# Tuning a nanobody against a bacterial isomerase

The target is 5-carboxymethyl-2-hydroxymuconate isomerase from Neisseriales. Its site consists mainly of a helical stretch and the loop that follows.

Target sequence: MFYLINLRLKRFKVPHLILECSDNIIEENRQLLNILHDCQQMLVENLPTSLESCKSRVVRHQDYLLGNGEVKNAFIHLEVRVLKGRSEELLKRLAEELKTCISARLLKSLGNDLNLKLSVEVVELSGIYVN

Starting nanobody: QVQLVESGGGLVQAGASLRLSCAASGSTASSDNTVVGWYRQAPGKQRELVAAIPFKVRLTNYADSVKGRFTISRDRAKNMVYLQMNSLKPEDTAVYYCNFYWWNSDTDEMSWGQGTQVTVSS

Structure prediction before any mutation:
């Protein structure tokens, strides 16, 4: 008979998902949060993490300057922060898949008169991260 | 650089089905960094999203008004994207456009087709 080792519940510390955008983005905050939910599911499928560990937020900027300042200029930027130790190839693949996911949900803004720039960055947290 | 040709529109009775096709050709038509969308525009209304299919991930998107009736799909071998439209209603009457959005590390690009008319009679 094996002695049972006291199991600690595995607690994943990350990821953080930060979606920033200009306030002229057509999609409403609920739609942007739905995009973030899809992004969280994608991360859970590709990283050793759980949905409960994901921390997502939307930041709409009322004051912004994009290029020459034309009112149709717009941006969305997703930053995802993950623990160190992932390969560059995995992180690049994740970034491309995340951009694809967001693009499939932003078709109102992409398909209309905005000059939208969409970017995704996946970054590693420093070794000094306390959760 | 991507040329898009829609087809499959026509006049049908309410309750009927149609399948729209979007044929893509050009230097980036087969890129995995691609999202294809179907939009529609009825007279006097703004163009609206109908459905979208990303090539790299399995996360299709549908407008609420078409969920359960329309299905977007891709035939990778034929370089085609389809919109299967079932249980058509008069309010589905519009010009339908396909749209390719694609990118690489330096640029994002977008192309639109000329559109195909769908008319649903009561």
């Amino acid at each position: 008979m094996f002695y049972l080792i006291n199991l600690r519940l595995k607690r994943f510390k990350v990821p953080h998902l930060i979606l920033e955008c200009s306030d002229n983005i057509i999609e409403e905050n609920r739609q942007l949060l739905n995009i973030l939910h899809d992004c969280q599911q994608m991360l859970v499928e590709n990283l050793p993490t759980s949905l409960e560990s994901c921390k997502s937020r939307v930041v709409r900027h009322q004051d912004y300057l994009l290029g020459n300042g034309e009112v149709k200029n717009a941006f969305i930027h997703l930053e995802v922060r993950v623990l160190k130790g992932r390969s560059e190839e995995l992180l690049k693949r994740l970034a491309e898949e995340l951009k694809t996911c967001i693009s499939a949900r932003l078709l109102k803004s992409l398909g209309n008169d905005l000059n939208l720039k969409l970017s995704v960055e996946v970054v590693e947290l420093s070794g000094i991260y306390v959760n | 650089q991507v040329q898009l040709v829609e087809s499959g529109g026509g006049l049908v009775q309410a309750g009927a089905s149609l399948r729209l096709s979007c044929a893509a050709s050009g230097s980036t038509a087969s890129s995995d960094n691609t999202v294809v969308g179907w939009y529609r525009q009825a007279p006097g209304k703004q163009r609206e999203l109908v459905a979208a299919i990303p090539f790299k991930v399995r996360l299709t998107n549908y407008a609420d008004s078409v969920k359960g009736r329309f299905t977007i799909s891709r035939d990778r071998a034929k370089n085609m994207v389809y919109l299967q439209m079932n249980s058509l209603k008069p309010e589905d009457t519009a010009v339908y456009y396909c749209n390719f959005y694609w990118w690489n590390s330096d640029t994002d690009e977008m192309s639109w087709g000329q559109g195909t008319q769908v008319t649903v009679s009561s």

Nothing here is measured in a lab: every structure and outcome is a computer prediction. Residues are numbered sequentially along each chain, not by an antibody scheme. Each trial starts from the best design so far.

## V35H + P54M

Binder V35 (CDR1) and P54 (CDR2) both rest on target T100 and A104, and V35 also meets S103. Would V35H + P54M boost affinity?

No, predicted affinity drops. The variant has no reliable pose, though larger side chains may crowd these small target residues.

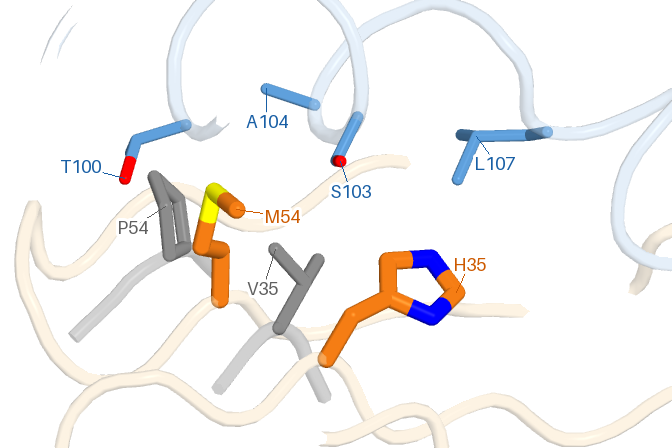
V35H + P54M near target T100, S103 and A104, with old side chains gray, new ones orange and target residues blue. Dashes in these pictures mark polar contacts in a single prediction; the text goes by what most predictions agree on, which may be fewer bonds.

## N33H + Y101N

Binder N33 (CDR1) grazes target E96, while binder Y101 (CDR3) lies against target S103 and L110. Does binding survive N33H + Y101N?

Predicted binding falls sharply, and the pose is uncertain. Losing the aromatic ring could cost packing, but either change may be responsible.

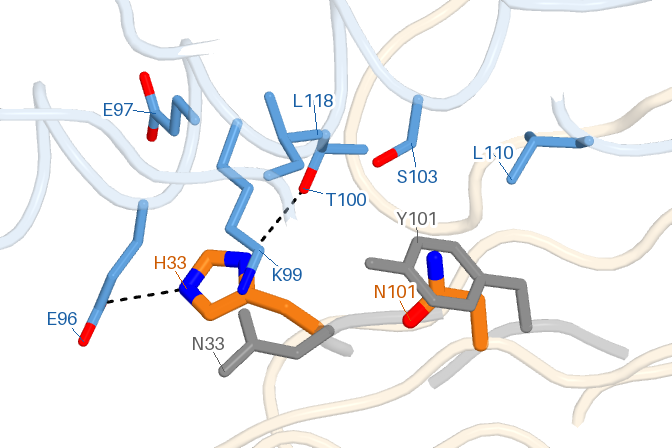
N33H + Y101N near target E96, S103 and L110.

## L59I

Binder L59 (CDR2) sits against target C101. Does L59I improve the fit?

No, modelled binding worsens, with no dependable pose. Isoleucine branches closer to the backbone than leucine, which may suit this spot poorly.

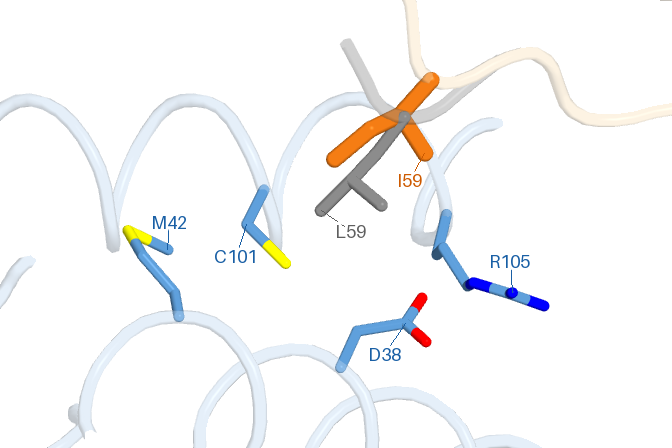
L59I near target M42 and C101.

## V57I

Binder V57 (CDR2) touches target E97. Does V57I favour or disfavour binding?

It favours predicted binding and is carried forward. Isoleucine keeps target E97 and adds T100 and C101, so its extra carbon probably fills space along the helix.

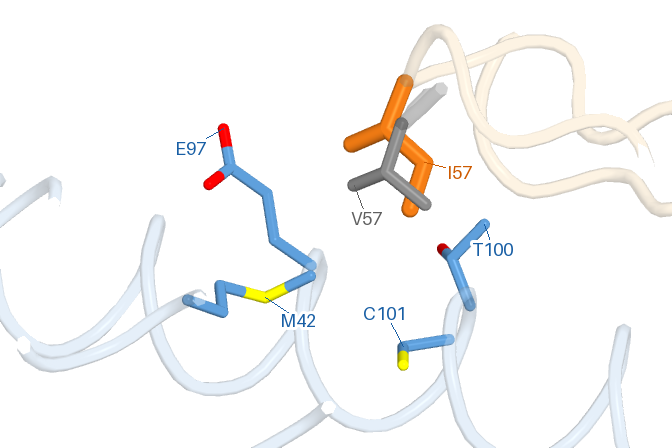
V57I near target E97, T100 and C101.

## V35P + N61S

Binder V35 now contacts target S103 and A104. Binder N61 (CDR2) hydrogen-bonds to the target backbone at A104 and leans on R105. What should we expect from V35P + N61S?

Binding is expected to diminish greatly, and no trustworthy pose emerges. Proline might distort the binder's backbone, though this pair alone cannot show that.

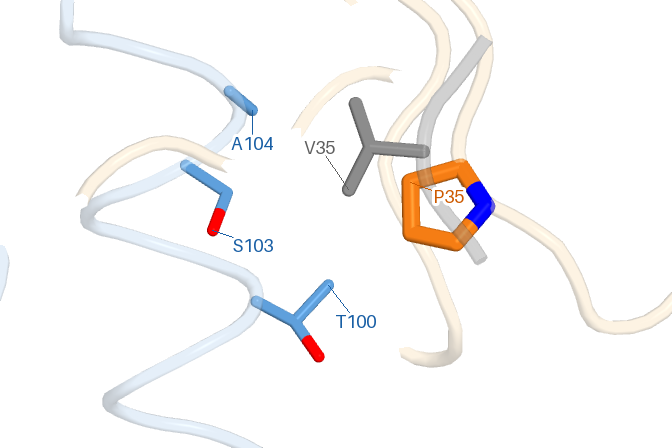
V35P, with the variant laid onto the earlier design's pose, near target T100, S103 and A104.

## L59V

Binder L59 again starts against target C101. Is L59V affinity-enhancing, affinity-reducing or neutral?

It is predicted to reduce affinity. Valine only brushes target A104, and binder K56 and I57 lose packing against the helix. Both replacements tried here branch early, suggesting that leucine's shape and reach matter.

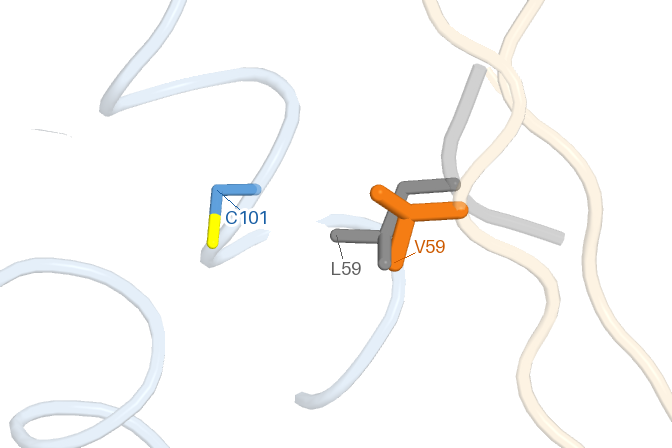
L59V near target C101.

## N61S

Binder N61 bonds to the backbone of target A104 and touches R105. Would N61S alone raise affinity?

No, computed affinity stays about level, and asparagine is retained. Serine keeps the backbone bond and also hydrogen-bonds to target R105, which probably explains the tolerance. This points to V35P as the main cost in the earlier pair.

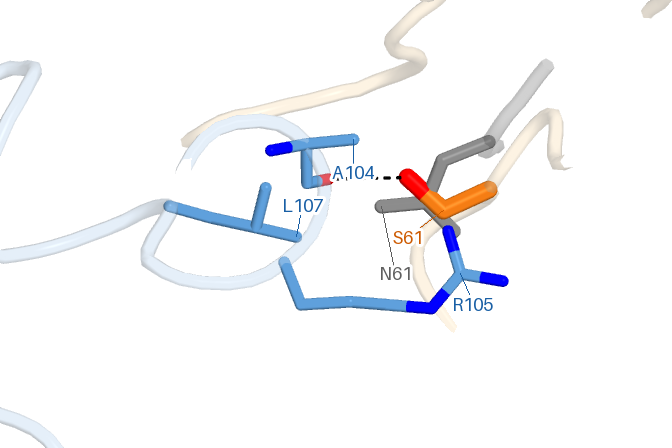
N61S near target A104, R105 and L107.

## D32R + S105D

Neither binder D32 (CDR1) nor S105 (CDR3) touches the target consistently. Is binding preserved with D32R + S105D?

Predicted binding is preserved and greatly improved, so both changes are carried forward. Binder D105 forms a salt bridge with target K92, despite the like charge of target E96 nearby, while binder R32 finds no lasting partner. Framework R47 gains contact with target G111, and some helix packing is lost. The bridge is a plausible cause, but neither change is tested alone.

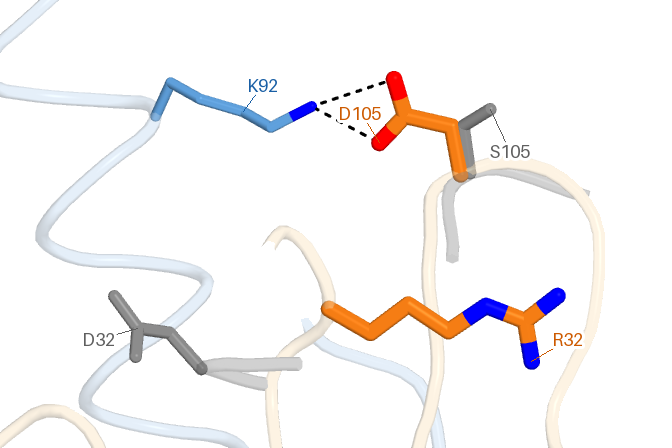
D32R + S105D, with target K92.

## T60I

Binder T60 (CDR2) only skims target R105. Does T60I make the surfaces more complementary?

No, modelled binding worsens. Isoleucine makes no stable target contact, and binder R47 stops packing against target G111, so the effect may be indirect.

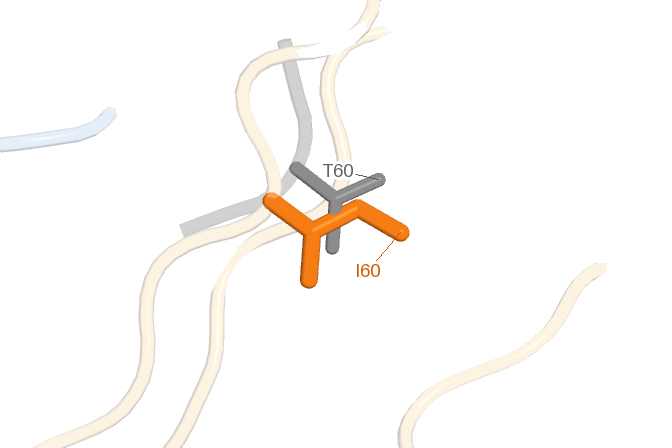
T60I, with no target residue close enough to draw.

## D105T + D108Y

In CDR3, binder D105 and D108 form salt bridges with target K92 and K99, respectively. Does D105T + D108Y help or hinder binding?

It strongly hinders predicted binding. Threonine hardly reaches target K92, tyrosine packs against and hydrogen-bonds to target K117, and contacts rearrange elsewhere. The new interactions apparently cannot replace the lost charge pairs.

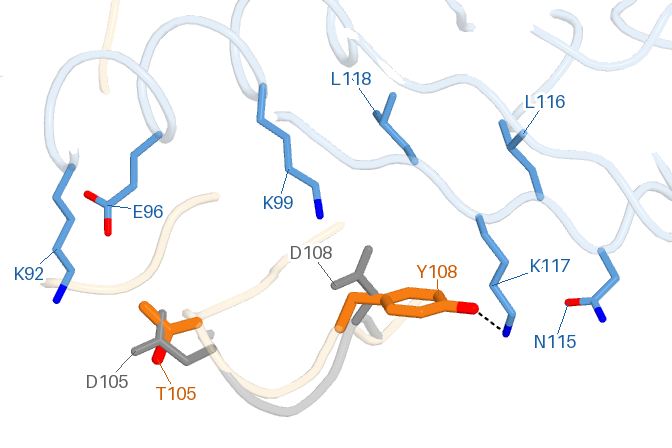
D105T + D108Y near target K92, K99 and K117.

## A52L + W103I

Binder A52 (CDR2) meets target A104, and binder W103 (CDR3) covers target K99 and T100. What is the expected effect of A52L + W103I?

Expected binding is much weaker, and the binder cannot be placed reliably. Leucine may overfill a tight space, isoleucine may leave a gap, or both.

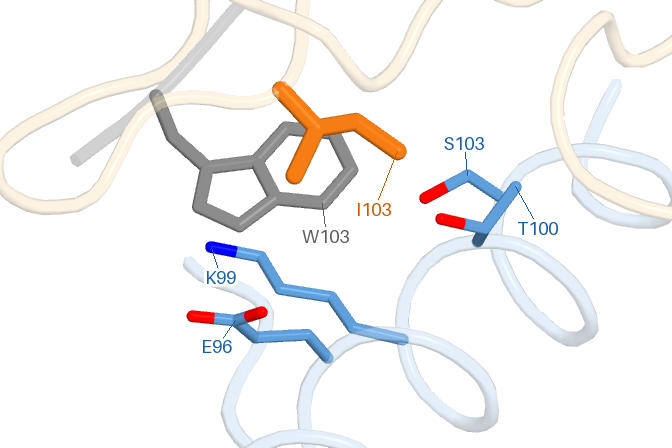
W103I near target K99 and T100.

## T60I + M110L

Binder T60 lightly touches target R105, and binder M110 (CDR3) presses against target L110. How would you classify T60I + M110L?

It is strongly affinity-reducing in the prediction. Isoleucine again has no steady partner, and the new leucine scarcely meets target L110. The loss exceeds that of T60I alone, suggesting that M110L contributes.

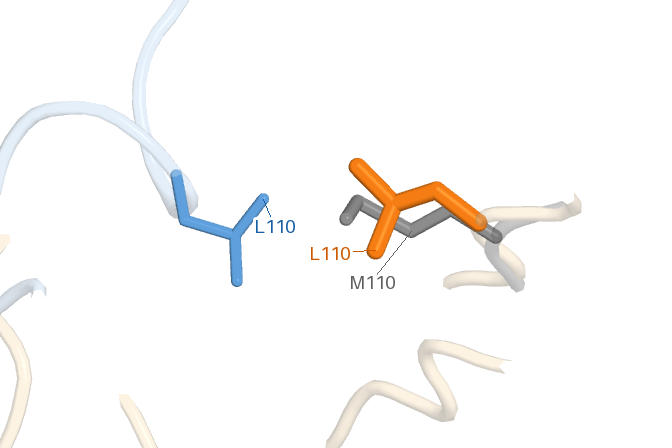
M110L near target L110.

## N33L + D108N

Binder N33 grazes target E96, and binder D108 pairs with target K99. Would N33L + D108N boost affinity?

No, computed affinity falls steeply. Leucine has no consistent contact, and asparagine holds target K99 by a hydrogen bond instead of a salt bridge. The pose shifts, pairing binder R32 with target E96 but costing binder R47 and L49 contacts with the target loop. The lost charge may matter, although it is not isolated.

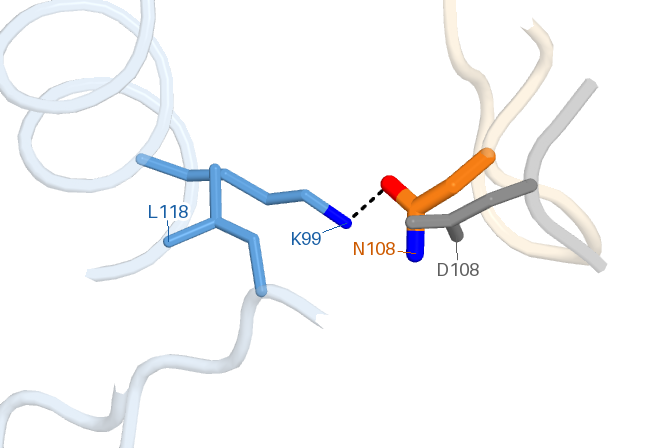
D108N near target K99 and L118.

## W103F

Binder W103 lies across target K99 and T100. Is binding preserved with W103F?

No, predicted binding is reduced. Phenylalanine keeps target K99 but trades T100 for E96. Tryptophan's broader ring system probably covers this part of the helix better.

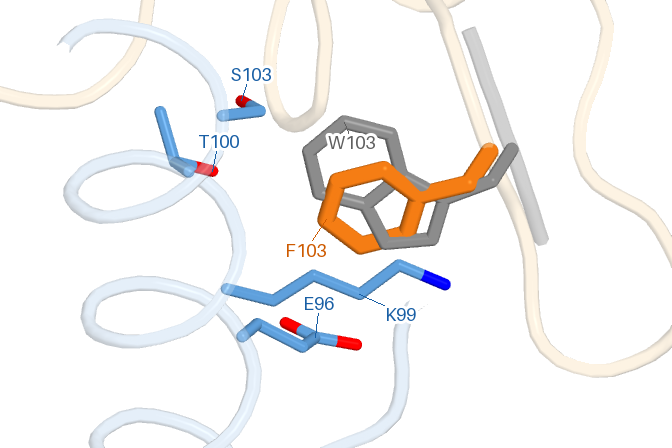
W103F near target E96, K99 and T100.

## M110L

Binder M110 rests against target L110. Does M110L alone improve complementarity?

No, modelled binding worsens greatly. The new leucine makes only glancing contact with target L110. It remains hydrophobic but probably lacks the reach of methionine's flexible, unbranched chain.

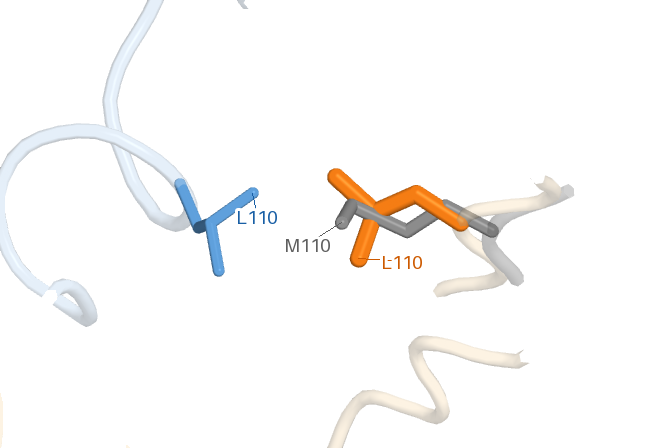
M110L beside target L110.

## I57V

Binder I57 now contacts target E97 and T100. Does the reversal I57V favour or disfavour binding?

It strongly disfavours predicted binding. Valine touches the same residues, so the contacts do not explain the loss, but the result agrees with the earlier gain from V57I.

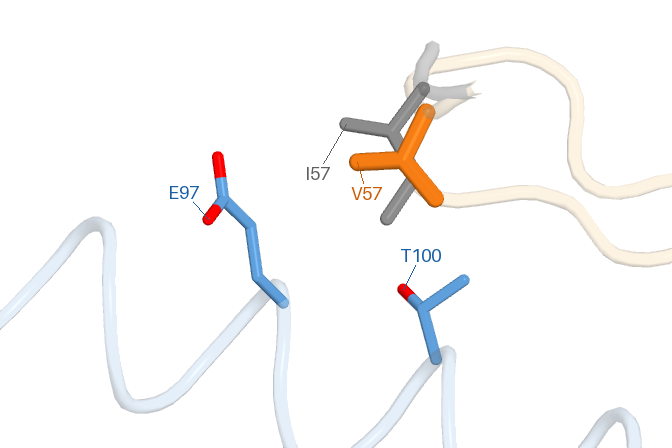
I57V near target E97 and T100.

## N61D

Binder N61 holds the backbone of target A104 and lies against R105. What should N61D do to binding?

It is expected to diminish binding greatly. Aspartate gains a salt bridge with target R105 but loses the bond to A104, and binder R47 and L49 lose hydrogen bonds to the target loop. Asparagine and serine side chains can donate a hydrogen bond while charged aspartate cannot, which may explain the difference.

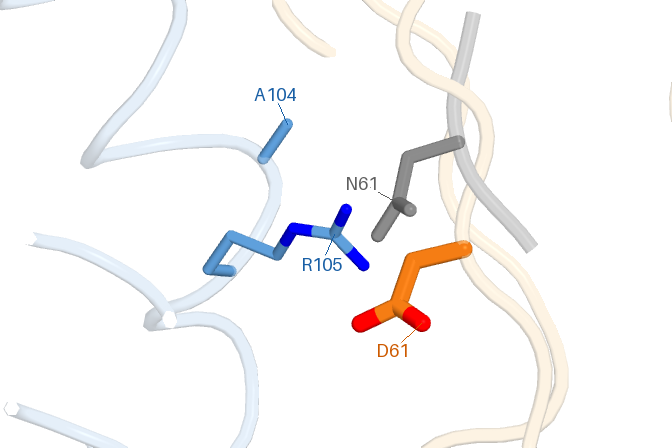
N61D near target A104 and R105.

## The resulting design: D32R + V57I + S105D

The best design overall carries these three changes and is predicted to bind far better than the start, with a confidently modelled interface.

Final sequence: QVQLVESGGGLVQAGASLRLSCAASGSTASSRNTVVGWYRQAPGKQRELVAAIPFKIRLTNYADSVKGRFTISRDRAKNMVYLQMNSLKPEDTAVYYCNFYWWNDDTDEMSWGQGTQVTVSS

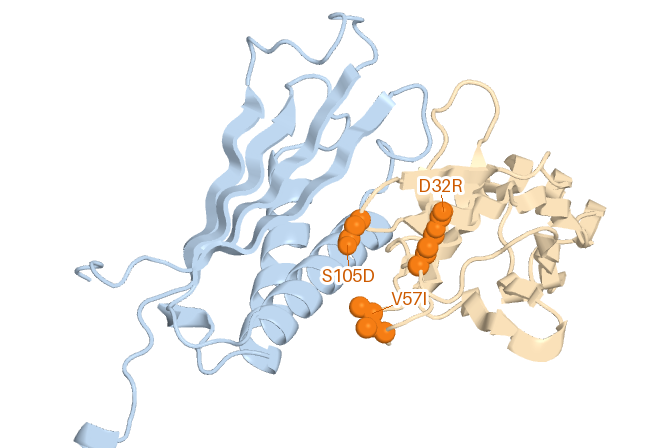
The whole final complex, with the target pale blue, the binder pale orange and the side chains of D32R + V57I + S105D as orange spheres.

## What this target wants

Along the target helix, the predictions favour hydrophobic side chains of particular shapes: binder I57 against target E97 and T100, binder L59 against target M42 and C101, and binder W103 over target K99 and T100. They also favour methionine at binder 110 against target L110. Binder Y101 shares that contact, while framework Y39, Q46, R47, L49 and W112 hold the target loop from L107 to N112.

Among polar contacts, the predictions favour a hydrogen-bond donor, asparagine or serine, at binder 61. Aspartates at binder 105 and 108, facing target K92 and K99, also appear favoured, although that evidence comes only from paired changes, as it does for binder R32.

The predictions argue against shortening or rebranching the packing side chains, against isoleucine at binder 60, and probably against proline at 35. Paired trials also caution against extra bulk at binder 35, 52 and 54. At binder 61, they favour keeping the hydrogen bond to the target backbone over trading it for a salt bridge.